A binder at this site on surface-adhesin protein E of Haemophilus influenzae faces a mixed surface. Exposed strands carry aliphatic and aromatic side chains among threonines and glutamines, with lysine-bearing loops alongside. The problem is to cover the greasy groups without stranding the polar ones, which need new partners once water is displaced.

Target sequence: CSAQIQKAEQNDMKLAPPTDVRSGYIRLVKNVNYYIDSESIWVDNQEPQIVHFDAVVNLDKGLYVYPEPKRYARSVRQYKILNCANYHLTQVRTDFYDEFWGQGLRAAPKKQKKHTLSLTPDTTLYNAAQIICANYGKAFSVDKK

Starting nanobody (VHH, 121 residues): EVQLVESGGGLVQPGGSLRLSCAASGFTLDLNAMGWFRQAPGQEREFVAAISEDGSYTDYSDSAEGRFTISRDNAKNTVYLQMNSLKPEDTGVYFCARGLILDEDGGPDVWGQGTQVTVSS

Predicted starting complex, target first:
Amino acid sequence: CSAQIQKAEQNDMKLAPPTDVRSGYIRLVKNVNYYIDSESIWVDNQEPQIVHFDAVVNLDKGLYVYPEPKRYARSVRQYKILNCANYHLTQVRTDFYDEFWGQGLRAAPKKQKKHTLSLTPDTTLYNAAQIICANYGKAFSVDKK
Amino acid sequence: EVQLVESGGGLVQPGGSLRLSCAASGFTLDLNAMGWFRQAPGQEREFVAAISEDGSYTDYSDSAEGRFTISRDNAKNTVYLQMNSLKPEDTGVYFCARGLILDEDGGPDVWGQGTQVTVSS
């Protein structure tokens, strides 16, 4: 189902990413095409402090990632796991898509590494994590008294 | 507008050192892994180094390991490449890139214009 990624190369295919934010997407920084897909957020029933979500990047330049027929990606979807007990954020996988907003034909990189960040206060990702954890993730909530 | 601007390249003798800088604008570095790539004349661009969003993980090509150090200063929105023990084989144009995947096969989506490094006796 997914095409195997060729090595991504810089190219001259300029894209016009949408300026209006698609319903259900959250922009983290003004004038930056990096979003959280709020409809992708879910909590592992066995680990309520663990929140899964997707970050989506709309690209300014096309990446030729589909070898036959040759096509370019317009967006990237990054699959993330946030631990609300310790604010560790793991990027599990990144996929390329031929439409904006992480839609359309998916292409998966041949090689990629999972990595985990320890989010630090006063960074963009930390602030986003605080909001996500406050609304979705529960390290543990016995009751509200 | 998203931009990456490299600086610090130059002519150096074998065994010498250079420190490259990459100033980012139009986006916040702490959202993105960053990397350095290089291109010798007549060759394809090759991976040199990558650094995670918070700097906790780094990766290097075989040729860079042990000689080059990637670092970042998110407060200055800048990424660095410290290059030591330079060899003629390190000659090329060095590009800073915003990485979507922390890997040598990752897909950088933003590239700088590059800075020339020449190592010759």
């Amino acid at each position: 189902c997914s095409a195997q990624i060729q090595k991504a190369e810089q190219n001259d295919m300029k894209l016009a990413p949408p300026t209006d934010v698609r319903s259900g997407y959250i922009r983290l920084v003004k004038n930056v095409n990096y979003y959280i897909d709020s409809e992708s957020i879910w909590v592992d029933n066995q680990e309520p402090q663990i929140v899964h979500f997707d970050a989506v990047v709309n690209l300014d330049k096309g990446l030729y990632v589909y070898p036959e027929p040759k096509r370019y990606a317009r967006s990237v979807r990054q699959y993330k796991i946030l631990n609300c007990a310790n604010y560790h954020l793991t990027q599990v996988r990144t996929d390329f898509y031929d439409e904006f907003w992480g839609q359309g034909l998916r292409a998966a990189p041949k090689k990629q590494k999972k990595h985990t960040l320890s989010l630090t206060p006063d960074t963009t990702l930390y602030n986003a994590a605080q909001i996500i954890c406050a609304n979705y993730g529960k390290a543990f909530s016995v009751d509200k008294k | 507008e998203v931009q990456l601007v490299e600086s610090g390249g130059g002519l150096v003798q074998p065994g010498g050192s250079l420190r490259l800088s990459c100033a980012a604008s139009g986006f916040t570095l702490d959202l993105n892994a960053m990397g350095w790539f290089r291109q010798a004349p007549g060759q394809e661009r090759e991976f040199v180094a990558a650094i995670s969003e918070d700097g906790s993980y780094t990766d290097y090509s075989d040729s860079a390991e042990g000689r080059f150090t990637i670092s970042r200063d998110n407060a200055k929105n800048t990424v660095y490449l410290q290059m030591n023990s330079l060899k003629p084989e390190d000659t090329g144009v060095y590009f800073c890139a915003r990485g979507l995947i922390l890997d040598e096969d990752g897909g950088p989506d933003v590239w700088g214009q590059g800075t020339q490094v020449t190592v010759s006796s």

All structures and outcomes here are computed, and none is measured. Residues are numbered sequentially along each chain, not by an antibody scheme. Each design is made from the best so far, called the reference, and compared with it.

## Design 1: Asp105→Ser

Asp105, in the binder's CDR3, lies against target Lys111. The predicted effect of Asp105→Ser is to leave binding about as it is, so the starting design remains the reference. The variant cannot be placed reliably, but the result suggests that this negative charge is dispensable.

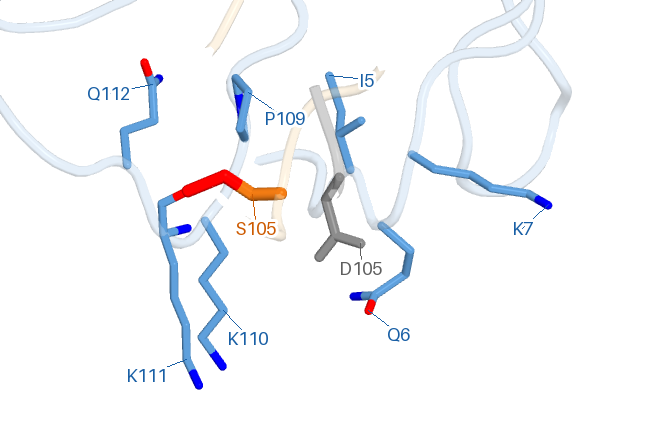
Asp105→Ser near target Lys111 and Gln112, with the old side chain gray, the new one orange and target residues blue. The close-ups each come from a single predicted structure, whose polar contacts are dashed; only those that persist from model to model count as bonds in the text.

## Design 2: Glu53→Trp + Gly107→Met

Glu53 in CDR2 hydrogen-bonds to target His115 and rests on Leu117, while Gly107 in CDR3 grazes target Ala8, Leu63 and Phe96. For this variant, the modelled interface binds worse, and both mutations are dropped. No dependable pose emerges. Replacing a hydrogen-bonding carboxylate with a bulky ring is a plausible cost, though methionine may contribute.

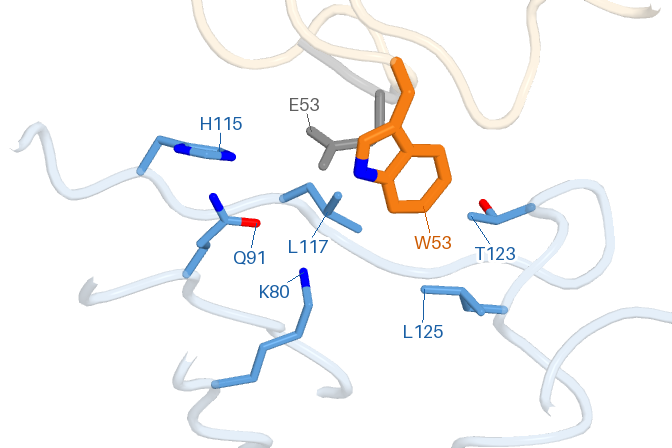
Glu53→Trp with target Lys80, His115 and Leu117.

## Design 3: Ser52→Ala + Asp54→Asn

In CDR2, Ser52 brushes target His115 and Leu117; Asp54 lies on target Leu117 and hydrogen-bonds to the Ser118 backbone. The prediction flags a possible affinity loss, and the pair is discarded. With the pose uncertain, contacts cannot show whether the missing hydroxyl or the missing charge matters.

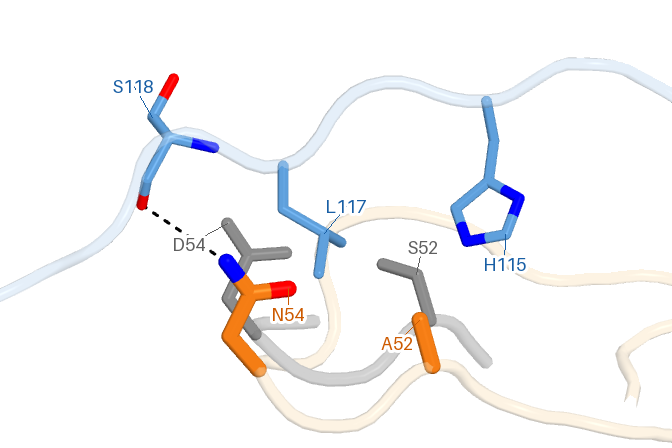
Ser52→Ala + Asp54→Asn beside target His115, Leu117 and Ser118.

## Design 4: Leu102→Ser + Pro108→Tyr

In CDR3, Leu102 packs against target His115, and Pro108 just reaches target Leu63. As modelled, this variant may well bind as tightly as the reference, which stays. Both new residues make only glancing contact. Framework Phe37 and Arg45 meet target Lys7, the latter bringing like charges together, while Glu53 and Ile101 lose contacts. Gains and losses may cancel.

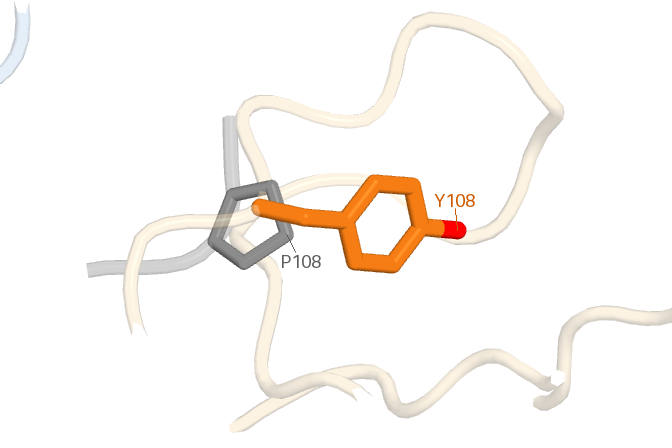
Pro108→Tyr, with no target residue close enough to draw.

## Design 5: Ser52→Ala + Gly99→Leu

Ser52 skims target His115 and Leu117, and Gly99 in CDR3 has no steady target contact. What the pair does to predicted binding is strengthen it greatly, making this the new reference.

Contacts do not explain the size of the gain: Ala52 skims the same residues, and Leu99 finds no steady partner. Binder Leu100 gains target Leu59, while Glu104 loses its salt bridge to target Lys111. Replacing a flexible glycine may steady CDR3, but neither mutation is tested alone.

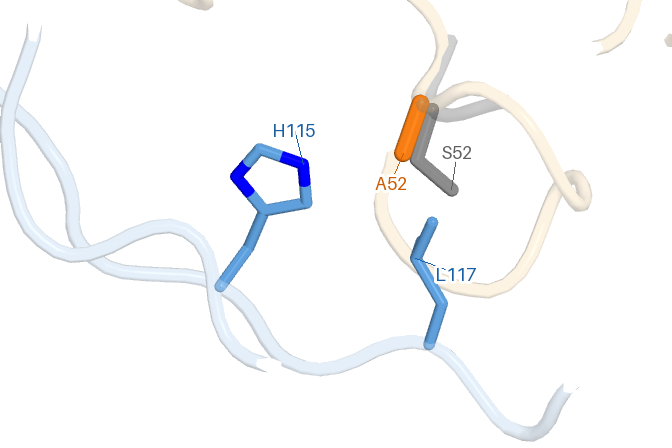
Ser52→Ala next to target His115 and Leu117.

## Design 6: Asp54→His + Asp103→Gln

Asp54 rests on target Leu117, and Asp103 in CDR3 lightly touches target Lys111, Gln112 and Lys113. The computed interface binds much the same, so neither mutation is kept. His54 spreads over target Leu117, Leu119 and Thr123, while Gln103 stays peripheral. The added packing may be offset by Leu100 losing its backbone hydrogen bond to target Gln78.

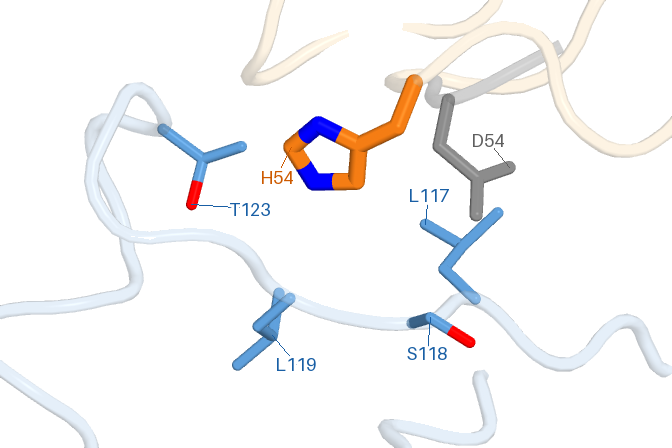
Asp54→His with target Leu117, Leu119 and Thr123.

## Design 7: Asp54→Gln + Asp109→Ser

Asp54 again starts on target Leu117; Asp109 in CDR3 grazes target Leu59 and Lys61. The flag here is possibly no change in predicted affinity, and the reference stands. The longer Gln54 hydrogen-bonds to target Thr120 and Thr123, and the Ser109 backbone to target Gln10. Binder Asp30 and Glu53 lose existing hydrogen bonds, so polar contacts seem to be traded rather than added.

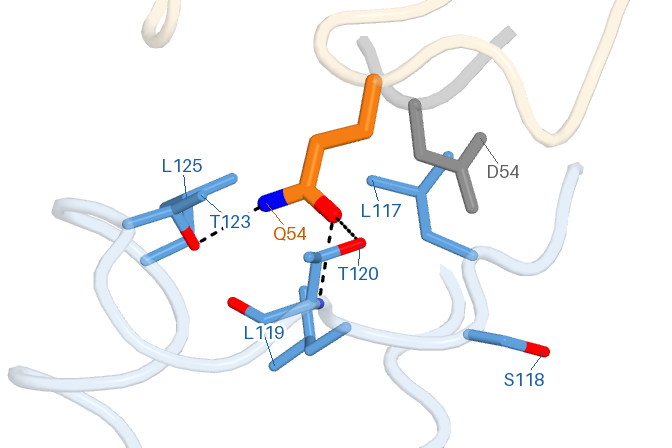
Asp54→Gln with target Leu119, Thr120 and Thr123.

## Design 8: Gly107→Val

Gly107 sits at the fringe of target Ala8 and Leu63. Taken alone, Gly107→Val may well match the reference in predicted binding, and it is not retained. Valine settles against target Leu63 and Phe96, showing that a side chain here can reach hydrophobic surface. Loss of the Leu100 backbone bond to target Gln78 may absorb the benefit.

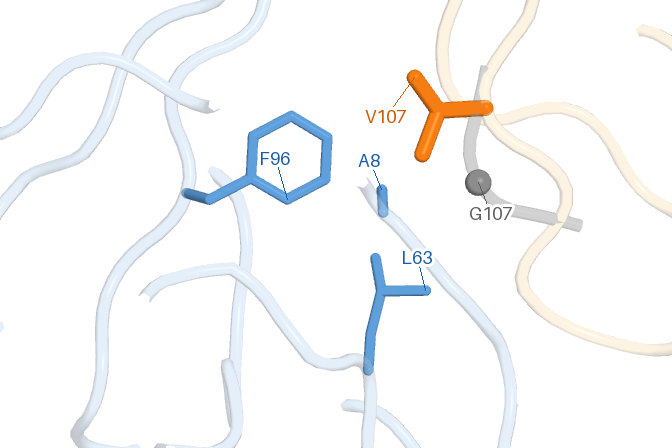
Gly107→Val with target Ala8, Leu63 and Phe96.

## Design 9: Asp30→Asn + Asp54→Gln

Asp30 in CDR1 lies against target Thr123 and Thr124, hydrogen-bonding to the latter's side chain and backbone. Asp54 contacts target Leu117. The pair's predicted effect is to weaken binding, and it is dropped.

Asn30 scarcely reaches target Thr124, while Gln54 again bonds to target Thr120 and Thr123. Since Gln54 is tolerated in design 7, suspicion falls on Asn30, whose amide is a weaker hydrogen-bond acceptor than a carboxylate.

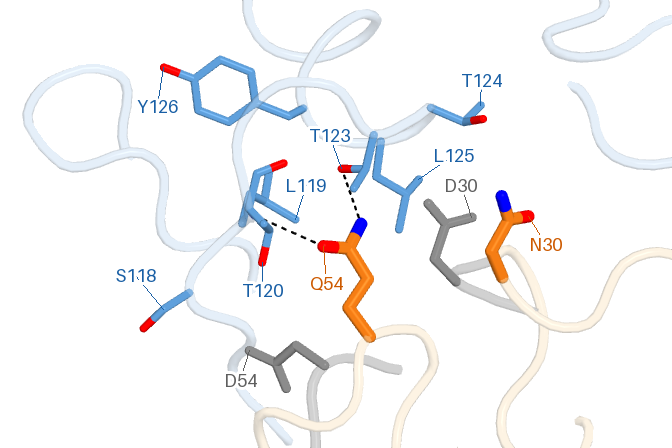
Asp30→Asn + Asp54→Gln near target Thr120, Thr123 and Thr124.

## Design 10: Tyr57→Asp + Asp105→Tyr + Asp109→Trp

Tyr57 in CDR2 hydrogen-bonds to target Lys113, Asp105 now has no steady partner, and Asp109 brushes target Leu59 and Lys61. This interface is expected to bind about the same, leaving the reference in place. Asp57 forms a salt bridge with target Lys113, Tyr105 grazes target Ile5, and Trp109 covers target Leu59. Binder Leu31, Leu100 and Ile101 lose packing, perhaps balancing these gains.

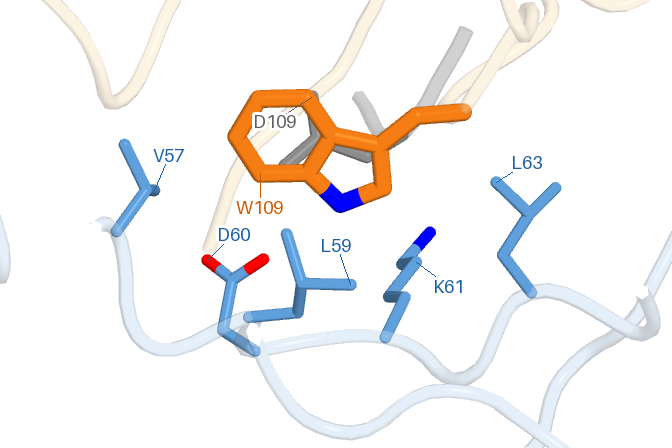
Asp109→Trp with target Leu59, Lys61 and Leu63.

## Design 11: Glu53→Ser + Ile101→Pro

Glu53 bonds to target His115 and leans on Leu117; Ile101 in CDR3 nestles among target Thr94, Phe96 and Pro109. The prediction flags a possible large affinity loss, and the pair is rejected.

The binder shifts on the target. The short Ser53 hardly reaches its former partners, and Pro101 sits instead by target Tyr34 and Val57, with a backbone bond to Gln78. Proline's constrained backbone may reshape CDR3 just as CDR2 loses a polar anchor.

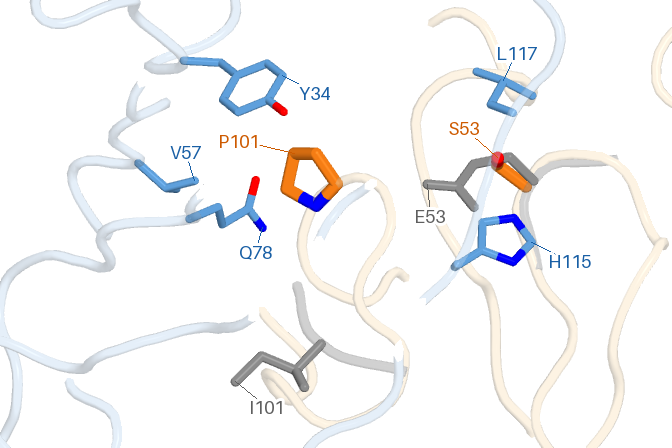
Glu53→Ser + Ile101→Pro with target Tyr34, Val57, Gln78 and His115, the old binder laid onto the new pose.

## Design 12: Phe27→Val + Leu102→Lys

Phe27 in CDR1 just touches target Val32, and Leu102 lies on target His115. In the model, this variant may well bind less tightly than the reference, so it is set aside. Both replacements keep those contacts, but Glu53 loses its bond to target His115, which pairs with binder Asp103 instead. Lysine may disturb this polar network, or removing phenylalanine may loosen CDR1.

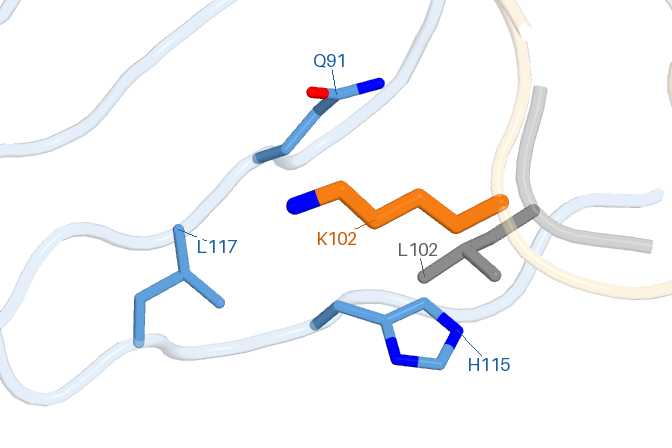
Leu102→Lys with target Gln91, His115 and Leu117.

## Design 13: Asp30→Val + Glu53→Val + Ile101→His

Asp30 bonds to target Thr124, Glu53 bonds to target His115, and Ile101 packs among target Thr94, Phe96 and Pro109. Together, the mutations sharply weaken predicted binding, and none is kept. There is no trustworthy pose to inspect. Valine side chains cannot hydrogen-bond and histidine brings polarity to a largely greasy patch, so any of the three could be responsible.

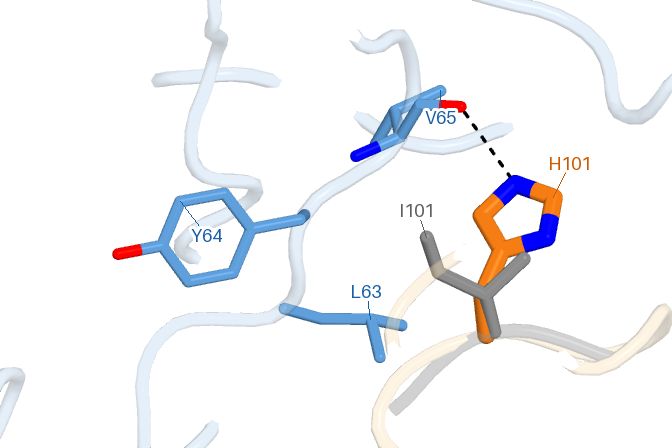
Ile101→His with target Leu63, Tyr64 and Val65, the old binder laid onto the new pose.

## Design 14: Thr28→Ala + Ala52→Ser + Gly107→Tyr

All three old residues make faint contacts: Thr28 in CDR1 with target Val29 and Thr124, Ala52 with target His115 and Leu117, and Gly107 with target Ala8 and Leu63. The modelled interface binds better, and this design becomes the reference.

Ala28 and the restored Ser52 remain marginal, whereas Tyr107 lies against target Val65, Phe96 and Pro109. Burying its ring on the patch that Ile101 also uses is the likeliest explanation, although that mutation is not isolated.

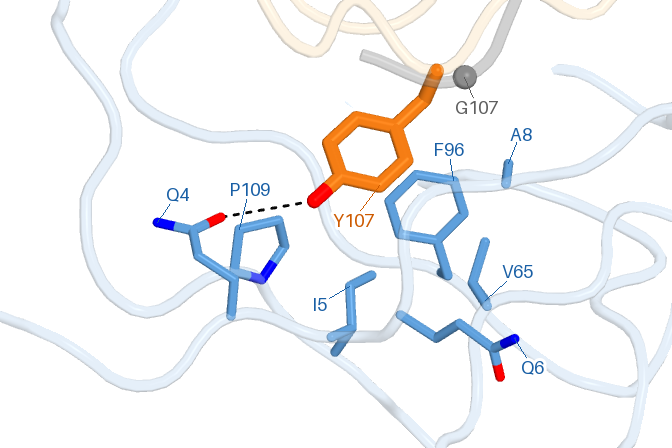
Gly107→Tyr with target Ile5, Val65, Phe96 and Pro109.

## Design 15: Leu31→Phe

Leu31 in CDR1 fits among target Tyr34, Thr124 and Leu125. The computed flag is a possible affinity loss, so leucine stays. Phe31 keeps these partners and adds target Val29, but neighbouring Asp30 loses its packing and side-chain bond with target Thr124, gaining a bond to the Leu125 backbone. The larger ring probably nudges Asp30 out of position.

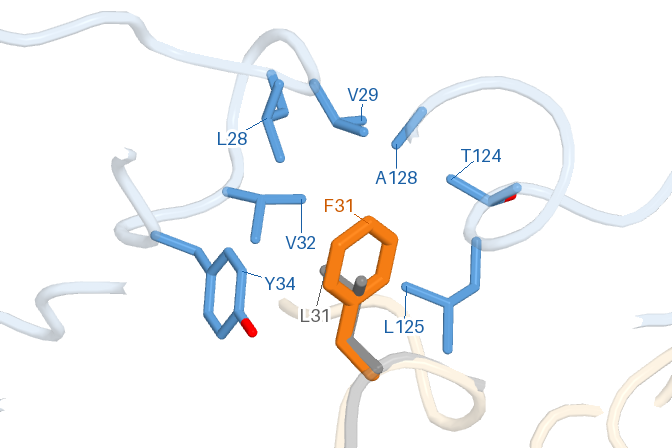
Leu31→Phe with target Val29, Tyr34, Thr124 and Leu125.

## Design 16: Asp30→Ser + Glu53→Ser + Ile101→Leu

Asp30 and Glu53 hydrogen-bond to target Thr124 and His115 respectively, and Ile101 contacts target Thr94, Phe96, Pro109 and Gln112. By prediction, this variant may well bind far less tightly than the reference, and it is discarded. Its pose is unresolved. The serines may be too short to replace the carboxylates, and leucine's different branching may fit poorly; these effects cannot be separated.

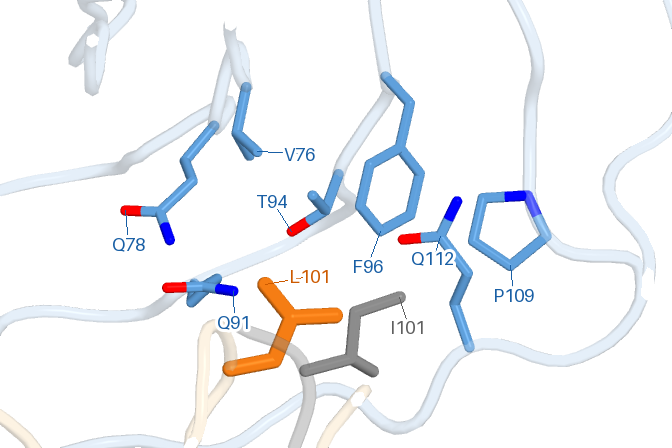
Ile101→Leu with target Thr94, Phe96, Pro109 and Gln112.

## Design 17: Asn32→Ile

Asn32 in CDR1 has no lasting contact with the target. What Asn32→Ile does to predicted binding is strengthen it, and the mutation joins the reference. Ile32 packs against target Tyr34 alongside binder Leu31, and Asp30 gains a bond to the target Leu125 backbone. Covering more of the aromatic ring probably outweighs some packing lost by Glu53 and Tyr107.

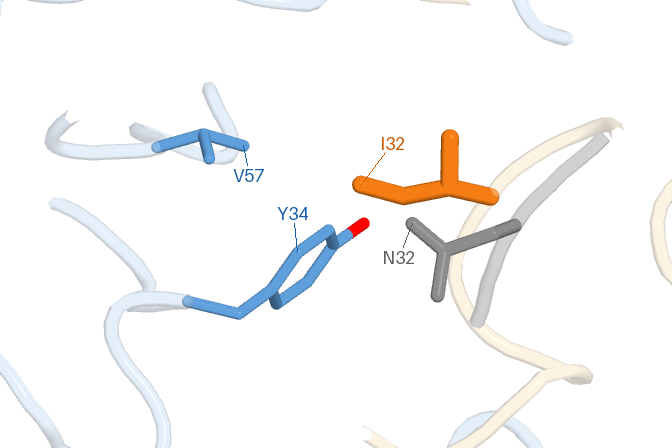
Asn32→Ile with target Tyr34 and Val57.

## Design 18: Phe27→Val + Tyr107→Trp

Phe27 grazes target Val32, and Tyr107 now rests on target Ile5, Phe96 and Pro109. The predicted interface binds about equally well, so the reference is unchanged. Val27 keeps the light contact, and Trp107 covers target Val65, Phe96 and Pro109, while Asp30, Ile32 and Leu100 lose contacts. Either aromatic seems acceptable at 107. Tolerance of Val27 here also points toward Lys102 as the liability in design 12.

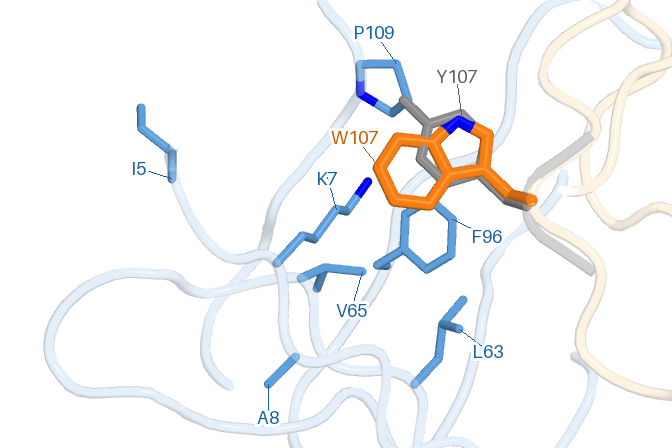
Tyr107→Trp with target Ile5, Val65, Phe96 and Pro109.

## The resulting binder

Design 17 is the best overall, with far better predicted binding than the start and a confidently modelled interface. It carries Thr28→Ala + Asn32→Ile + Gly99→Leu + Gly107→Tyr.

Final sequence: EVQLVESGGGLVQPGGSLRLSCAASGFALDLIAMGWFRQAPGQEREFVAAISEDGSYTDYSDSAEGRFTISRDNAKNTVYLQMNSLKPEDTGVYFCARLLILDEDGYPDVWGQGTQVTVSS

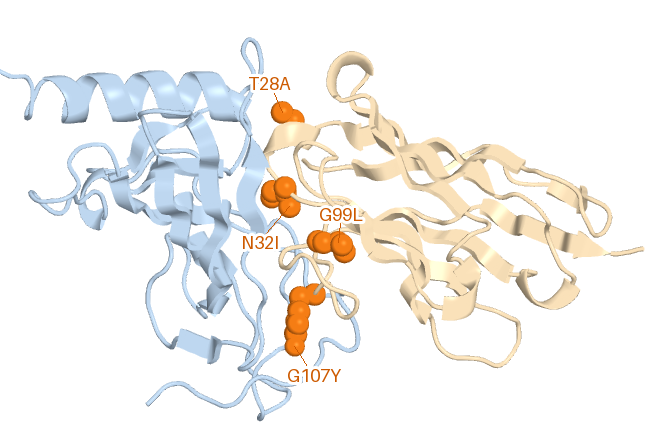
The final complex, target pale blue and binder pale orange, with side chains that differ from the start as orange spheres.

## What this target wants

The predictions favor hydrophobic cover on two patches. Around target Tyr34, they prefer aliphatic side chains at binder positions 31 and 32. Around target Phe96 and Pro109, they favor Ile101 and an aromatic at 107, supported by Leu100, whose backbone bonds to target Gln78 and Thr94. Leu99 accompanies the large gain and may help by shaping CDR3.

They also favor carboxylates as polar anchors: Asp30 against target Thr124, and Glu53 against target His115, with nonpolar Leu102 alongside. The evidence for both acids and for Ile101 comes from combined mutations. Binder positions 57, 103, 105 and 109 appear permissive, and 54 tolerates histidine or glutamine in some combinations, though extra contacts there bring no net gain.

The changes to avoid, on these predictions, are a bulky ring at 31, probably a positive charge at 102, and above all replacing Glu53 and Ile101 together, which every large loss has in common.